# Tuning a nanobody against regulator of chromosome condensation

The starting design is a nanobody (VHH) modelled against regulator of chromosome condensation from Rotaria magnacalcarata, possibly just one domain of that protein. It sits with CDR3 against the target's strands, while CDR1, CDR2 and part of the framework cover neighbouring loops. Every structure and outcome here comes from computation, with no lab measurement behind it.

Target: MIWKQISMGAEHACALTDDGIVYVWGSNDDGQCGQPSKVETVPTPRELRLDNPINAISCGYYHTALVDENGRLLLFGNNEDRQLGRSMPDKFAGPMPVSIPDKVKAVACGNQHTVVLTVNGEVLVSGMK

Starting nanobody: QVQLVESGGGLVQAGGSLRLSCAASGFTSSSPTFGWYRQAPGKEREFVAAILWRDGYTYYADSVKGRFTISRDNAKNTVYLQMNSLKPEDTAVYYCAVELAPFTPTGKSDLYWGQGTQVTVSS

Predicted starting complex, target first:
Amino acid sequence: MIWKQISMGAEHACALTDDGIVYVWGSNDDGQCGQPSKVETVPTPRELRLDNPINAISCGYYHTALVDENGRLLLFGNNEDRQLGRSMPDKFAGPMPVSIPDKVKAVACGNQHTVVLTVNGEVLVSGMK
Amino acid sequence: QVQLVESGGGLVQAGGSLRLSCAASGFTSSSPTFGWYRQAPGKEREFVAAILWRDGYTYYADSVKGRFTISRDNAKNTVYLQMNSLKPEDTAVYYCAVELAPFTPTGKSDLYWGQGTQVTVSS
């Protein structure tokens, strides 16, 4: 197992292997570990089951962003500030695909917002400004 | 100018079904997200269901999963909400909404709402 990337939020973390497997742990109070709402905490790294391998990860304070091998953006966690690219719901634990016209090349989360770089060189943002 | 027109609301007995329609016009985005929201008297507007127009991906509030289905007709620019196994708790004004650009260069979102259609579920 070879690790490619790690990222930490305020109370959670995620890690990515070089073959695209994501592990999550920490607080799930807002769904930031991608677990059902009844799961409050993921105390040790847990493999996140996804449809496709992941190329990039980033954690905000209370949300998590993934970019899959096909350039699709997936978001979960707190959404009170639109950090998941939608006005509602206020939080979402299941991965939320987001409609972006071009493939996503890179993602970076701030505390309460999400920034993406598209393959065409555009920088796009959602969340608190 | 974006316009959203809801229809299909009405009075129905518990356990019944209704189908809401939202006809959309005046937008040119290839990647909008359409949603259904509802607001009961004295309560905040809450999310019900959404569909990503481009690829048809859907997601739902927990309270309606398995009972409600969102769908689309690309040729008619129309979004539907099939509501089955209705309960008195589903009584609300239902609103169609569209977010044209979930991510933008400035972070500003274009969100448009319909006027709403009343759904009343009697016991």
């Amino acid at each position: 197992m070879i690790w490619k990337q790690i990222s930490m939020g305020a109370e959670h973390a995620c890690a990515l292997t070089d073959d695209g497997i994501v592990y999550v742990w920490g607080s799930n109070d807002d769904g930031q570990c991608g677990q059902p709402s009844k799961v409050e905490t993921v105390p040790t790294p847990r493999e996140l089951r996804l449809d496709n391998p992941i190329n990039a990860i980033s954690c905000g304070y209370y949300h998590t962003a993934l970019v899959d091998e096909n350039g699709r953006l997936l978001l979960f966690g707190n959404n009170e500030d639109r950090q998941l690219g939608r006005s509602m719901p206020d939080k979402f634990a299941g991965p939320m695909p987001v409609s972006i016209p071009d493939k996503v090349k890179a993602v970076a989360c701030g505390n309460q917002h999400t920034v993406v770089l598209t393959v065409n060189g555009e920088v796009l943002v959602s969340g608190m400004k | 100018q974006v316009q959203l027109v809801e229809s299909g609301g009405g009075l129905v007995q518990a356990g019944g079904s209704l189908r809401l329609s939202c006809a959309a016009s005046g937008f040119t985005s290839s990647s909008p997200t359409f949603g259904w929201y509802r607001q009961a008297p004295g309560k905040e507007r809450e999310f019900v269901a959404a569909i990503l127009w481009r690829d048809g991906y859907t997601y739902y509030a927990d309270s309606v999963k398995g009972r409600f289905t969102i769908s689309r007709d690309n040729a008619k620019n129309t979004v539907y909400l099939q509501m089955n196994s209705l309960k008195p708790e589903d009584t609300a004004v239902y609103y169609c909404a569209v977010e044209l650009a979930p991510f933008t260069p400035t972070g500003k979102s274009d969100l448009y709402w319909g006027q709403g259609t009343q759904v009343t579920v009697s016991s």

Numbering runs sequentially along each chain, without an antibody numbering scheme. The nanobody's Phe103 rests in a hydrophobic pocket, and its Glu99 forms a salt bridge with target Arg82. Its Leu52, Tyr57 and Tyr59 lie along the target's Met96 to Val98 stretch, and framework Tyr37 and Phe47 cover target Met88. This design is the first running best.

## Round 1: S31T

When S31T is introduced, predicted binding improves. In CDR1, Ser31 touches only target Ser99, whereas threonine also reaches Pro101. It keeps the hydroxyl and adds a methyl group, which plausibly suits the nonpolar proline ring. The change is carried forward.

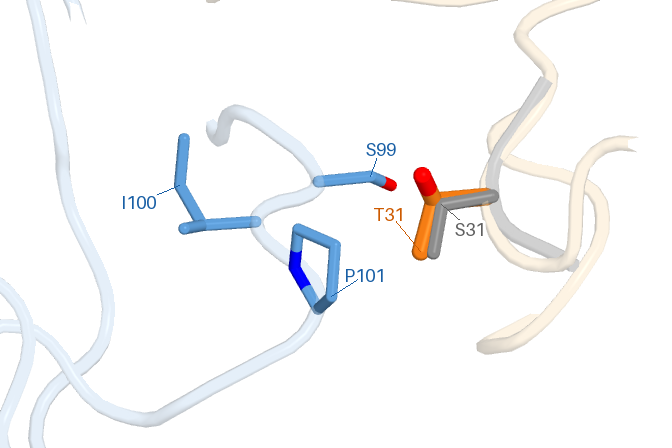
S31T beside target Ser99, Ile100 and Pro101, with the old side chain gray, the new one orange and the target's residues blue. Each close-up shows one of several predicted models, with close polar atoms joined by dashes; the discussion ignores those that don't recur across predictions.

## Round 2: P105S

Given P105S, the model expects essentially unaltered binding. CDR3's Pro105 rests against target Leu124, while serine only grazes Val123, Leu124 and Val125. Elsewhere, nanobody Phe47 picks up target Phe92, and nanobody Trp113 picks up Met88. The proline's contact seems dispensable, but with no overall gain, Pro105 stays.

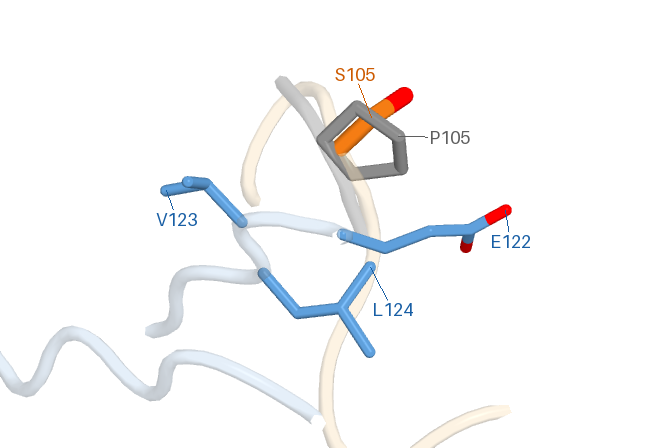
P105S with target Glu122, Val123 and Leu124.

## Round 3: F103L

What F103L does to predicted binding is essentially nothing. CDR3's Phe103 fills a pocket lined by target Leu73, Leu75, Gly85, Val98, Ile100, Thr114, Val116 and Leu124 through Ser126. Leucine gives up Leu75, Gly85, Val98 and Thr114, and nanobody Pro102 loses its backbone hydrogen bond to target Ser126. Apparently a smaller hydrophobic side chain still fills enough of the pocket. Phe103 is retained.

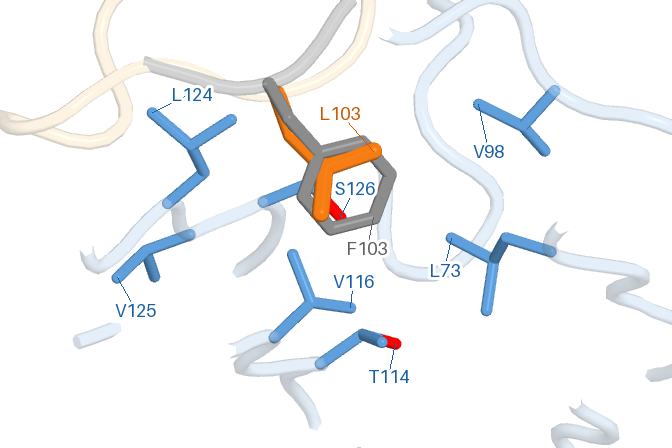
F103L among target Leu73, Val98, Val116, Leu124 and their neighbours.

## Round 4: F103S

Predicted binding under F103S is severely impaired. The model cannot settle on a reliable pose, so there are no new contacts to interpret. Since leucine is tolerated here, the likely problem is that small, polar serine cannot stand in for the hydrophobic bulk that anchors CDR3. The change is dropped.

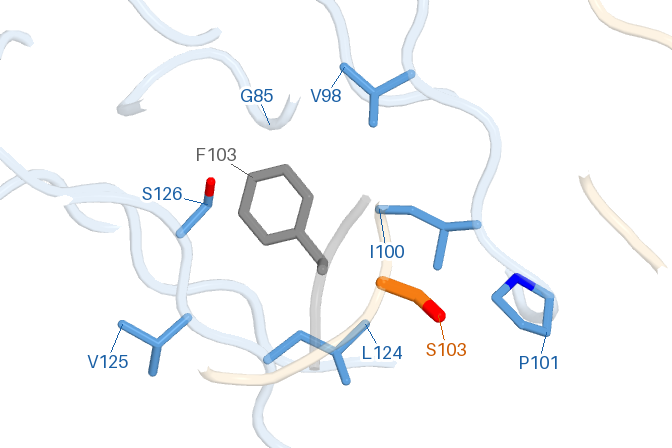
F103S with target Gly85, Val98, Ile100, Leu124 and nearby residues.

## Round 5: P32A

When P32A enters the running best, computed binding improves. Neither proline nor alanine at this CDR1 position makes lasting contact with the target, so contacts do not explain the gain. Removing proline's backbone constraint may let the loop settle differently. The running best now carries S31T + P32A.

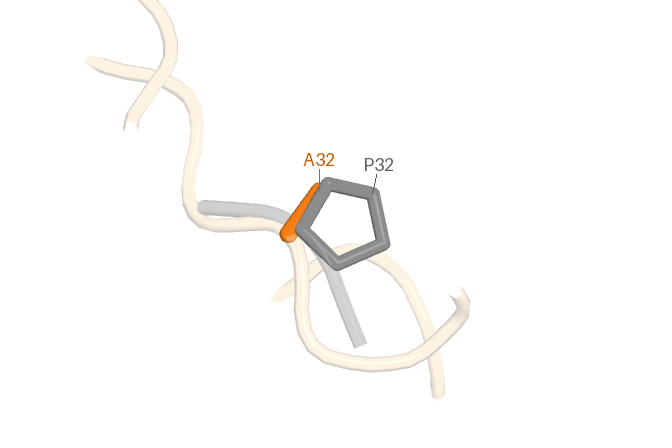
P32A, with no target residue close enough to be drawn.

## Round 6: P105S

Given P105S on this updated background, the model again expects unaltered binding. Serine once more trades proline's contact with target Leu124 for a light brush along Val123 to Val125, this time without the framework gains. That supports the idea that the ring contributes little. The running best is unchanged.

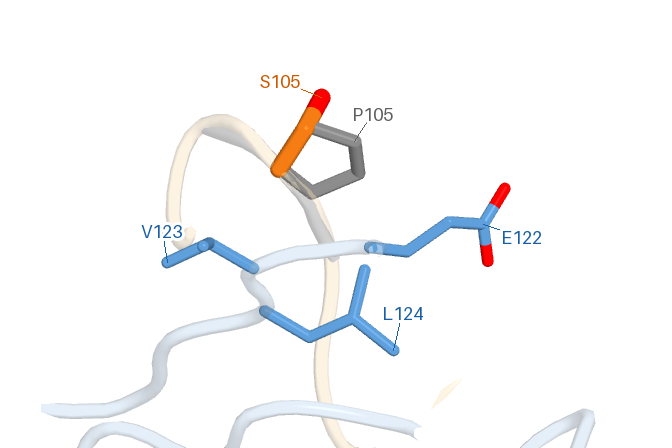
P105S on the updated background, beside target Glu122, Val123 and Leu124.

## Round 7: Y59G

The Y59G variant reduces predicted binding. CDR2's Tyr59 lies against target Phe92, Met96 and Pro97, a nonpolar patch well suited to an aromatic ring. Glycine hardly reaches even Met96. Nanobody Thr33 also loses target Arg86, and Leu52 loses Val98, suggesting that the ring helps seat the surrounding surface. Tyr59 stays.

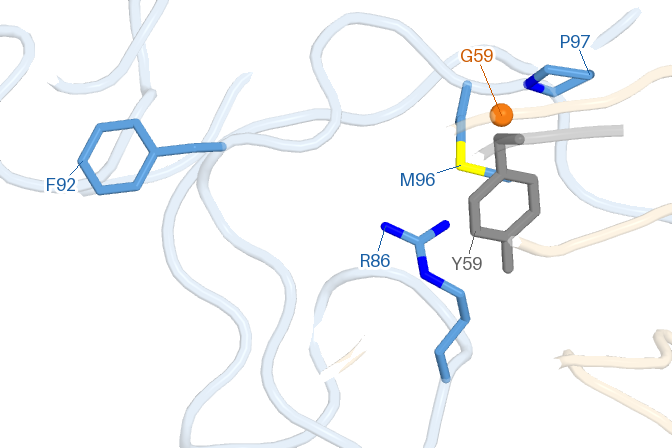
Y59G with target Arg86, Phe92, Met96 and Pro97.

## Round 8: E99Y

Modelled binding under E99Y is heavily impaired. In the running best, CDR3's Glu99 forms salt bridges with target Arg82 and Arg86 and hydrogen bonds to Ser87, including its backbone. Tyrosine touches the same residues but makes none of those bonds.

Nanobody Tyr37 gains a hydrogen bond to target Ser87, while the nanobody's Thr33, Arg45 and Leu52 lose Arg86, Met88 and Val98, respectively. Removing the negative charge from this basic site is the likeliest cause, so Glu99 remains.

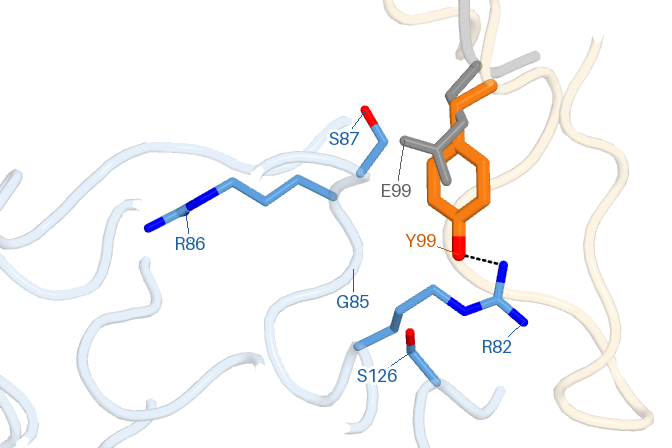
E99Y facing target Arg82, Arg86 and Ser87.

## Round 9: L52F

When L52F is introduced, predicted binding declines sharply. At this CDR2 position, both leucine and phenylalanine contact target Pro97, Val98 and Ser99, and the only loss is between nanobody Thr31 and target Ser99. That hardly explains so large a drop, though the bigger, rigid ring may fit poorly. Leu52 is kept.

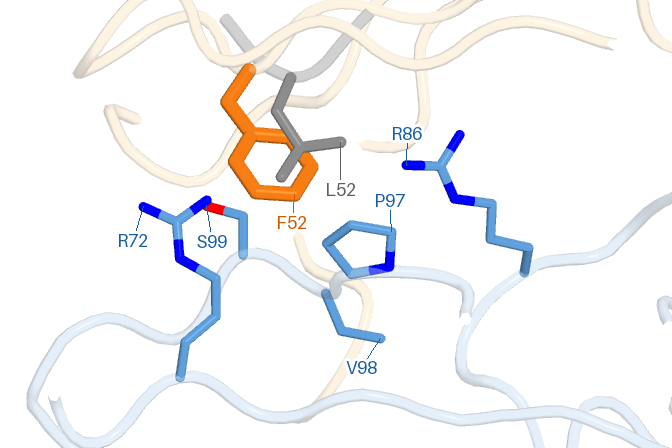
L52F near target Arg86, Pro97, Val98 and Ser99.

## Round 10: T106I

Given T106I, the model expects diminished binding. CDR3's Thr106 only skims target Val125, and isoleucine skims both Val125 and Lys129. These faint contacts offer no clear explanation. Possibly the swap removes a useful hydroxyl without burying the added hydrophobic surface. The change is discarded.

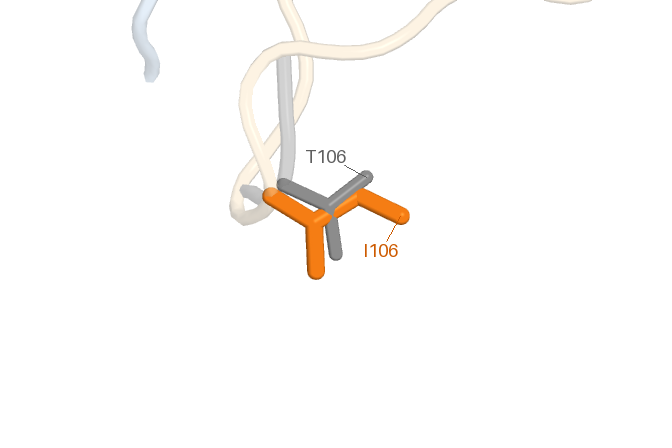
T106I, with no target residue near enough to appear.

## Round 11: T31A

The T31A variant lowers computed binding. Thr31 in CDR1 now lies against target Ser99, Ile100 and Pro101, while alanine retains just a glancing contact with Ser99. Nanobody Arg45 also loses target Met88. Together with round 1, this suggests that threonine's branched side chain covers the loop better than serine or alanine. Thr31 stays.

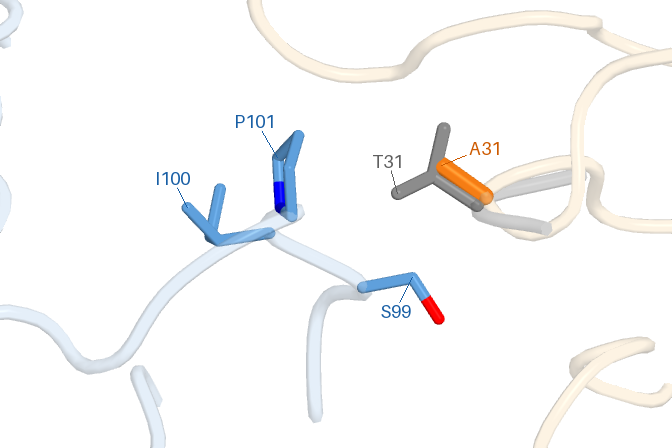
T31A alongside target Ser99, Ile100 and Pro101.

## Round 12: G107M

Predicted binding under G107M is strongly impaired. CDR3's Gly107 lightly touches target Arg82 and Val125, whereas methionine finds no stable contact and the pose shifts. Nanobody Phe103 gains a backbone hydrogen bond with target Gly85, but the nanobody's Thr33, Arg45 and Leu52 lose Arg86, Met88 and Val98. The loop probably depends on glycine's small size or backbone freedom, and Gly107 remains.

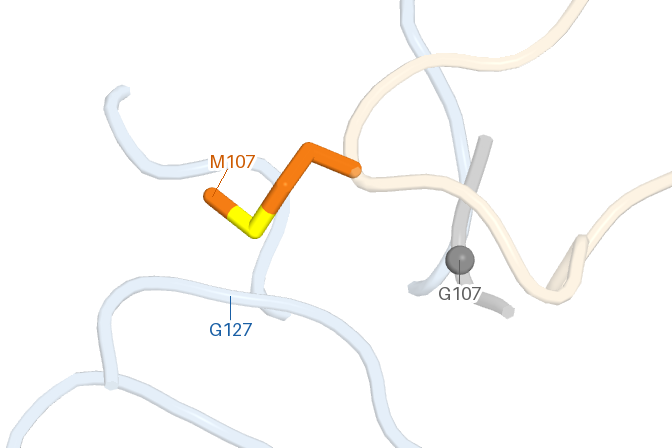
G107M near target Gly127, with the old binder laid onto the new pose.

## Round 13: L111N

When L111N is added, predicted binding improves. Leucine and asparagine at this CDR3 position both just brush target Ser87, so the contacts leave the gain unexplained. A polar amide may simply suit a spot where leucine finds little to bury itself against. The running best becomes S31T + P32A + L111N.

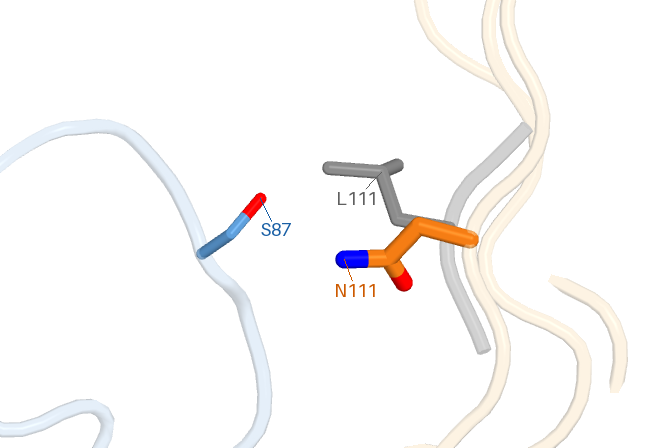
L111N next to target Ser87.

## Round 14: Y57G

Given Y57G, the model expects improved binding. CDR2's Tyr57 rests on target Pro97, and glycine gives that up without making a new contact. The benefit is therefore presumably indirect, perhaps through less crowding or an easier turn in the loop. Y57G joins the running best.

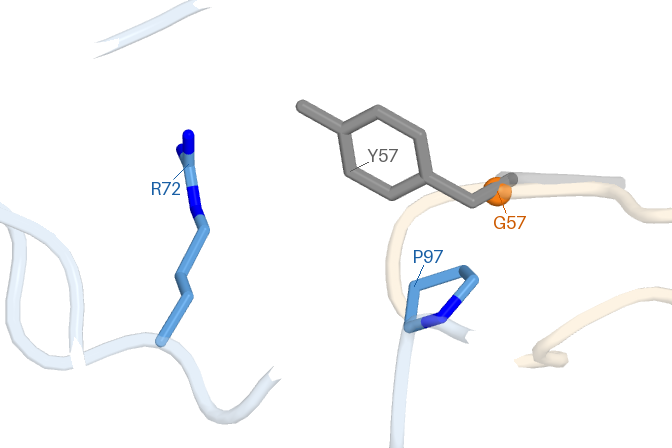
Y57G with target Arg72 and Pro97.

## Round 15: L52T

The L52T variant reduces predicted binding. Threonine keeps target Ser99 but loses leucine's contacts with Pro97 and Val98. Nanobody Tyr59 also loses Pro97 and a hydrogen bond to target Arg86.

The framework gains do not compensate: Tyr37 hydrogen bonds to the backbone of target Met88, Arg45 touches that residue, and Phe47 reaches target Phe92. With phenylalanine also disfavored, this site appears to prefer a medium-sized aliphatic side chain. Leu52 stays.

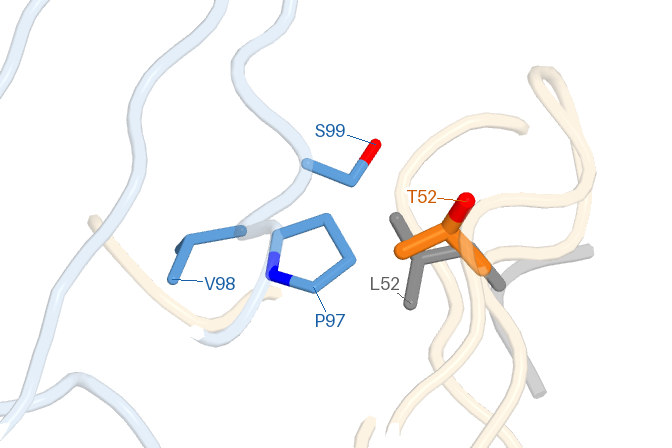
L52T against target Pro97, Val98 and Ser99.

## The overall best design

The best design carries S31T + P32A + Y57G + L111N. Its predicted binding is far better than the start's, and its interface is modelled with confidence.

Final nanobody: QVQLVESGGGLVQAGGSLRLSCAASGFTSSTATFGWYRQAPGKEREFVAAILWRDGGTYYADSVKGRFTISRDNAKNTVYLQMNSLKPEDTAVYYCAVELAPFTPTGKSDNYWGQGTQVTVSS

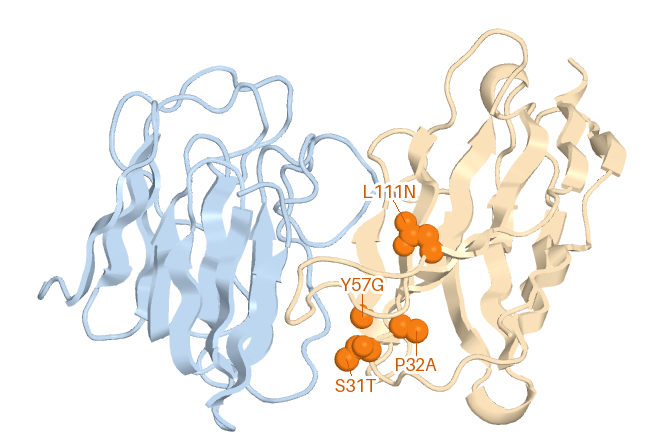
The whole final complex, with the target pale blue, the binder pale orange and the side chains that differ from the start as orange spheres.

## What this target wants from a binder

The predictions favor a hydrophobic anchor at nanobody position 103, either phenylalanine or leucine, in the pocket around target Leu73, Val116 and Leu124. They also favor an acidic residue at 99 facing target Arg82 and Arg86. Around these, the backbone of nanobody residues 101, 102 and 104 hydrogen bonds to target Arg82, Ser126 and Val125.

Along the target loop from Phe92 to Pro101, the preferred nanobody residues are aromatic Tyr59, aliphatic Leu52 and small, branched Thr31. Framework Tyr37 and Phe47 cover target Met88, although neither is varied here. At nanobody positions with little or no target contact, the predictions favor Ala32, Gly57, Thr106, Gly107 and Asn111, while 105 accepts proline or serine.

The model argues most strongly against serine in the hydrophobic pocket, tyrosine in place of the acid at 99, and extra bulk at 52 or 107. It also disfavors trimming the side chains at 31, 52 or 59, or putting isoleucine at 106.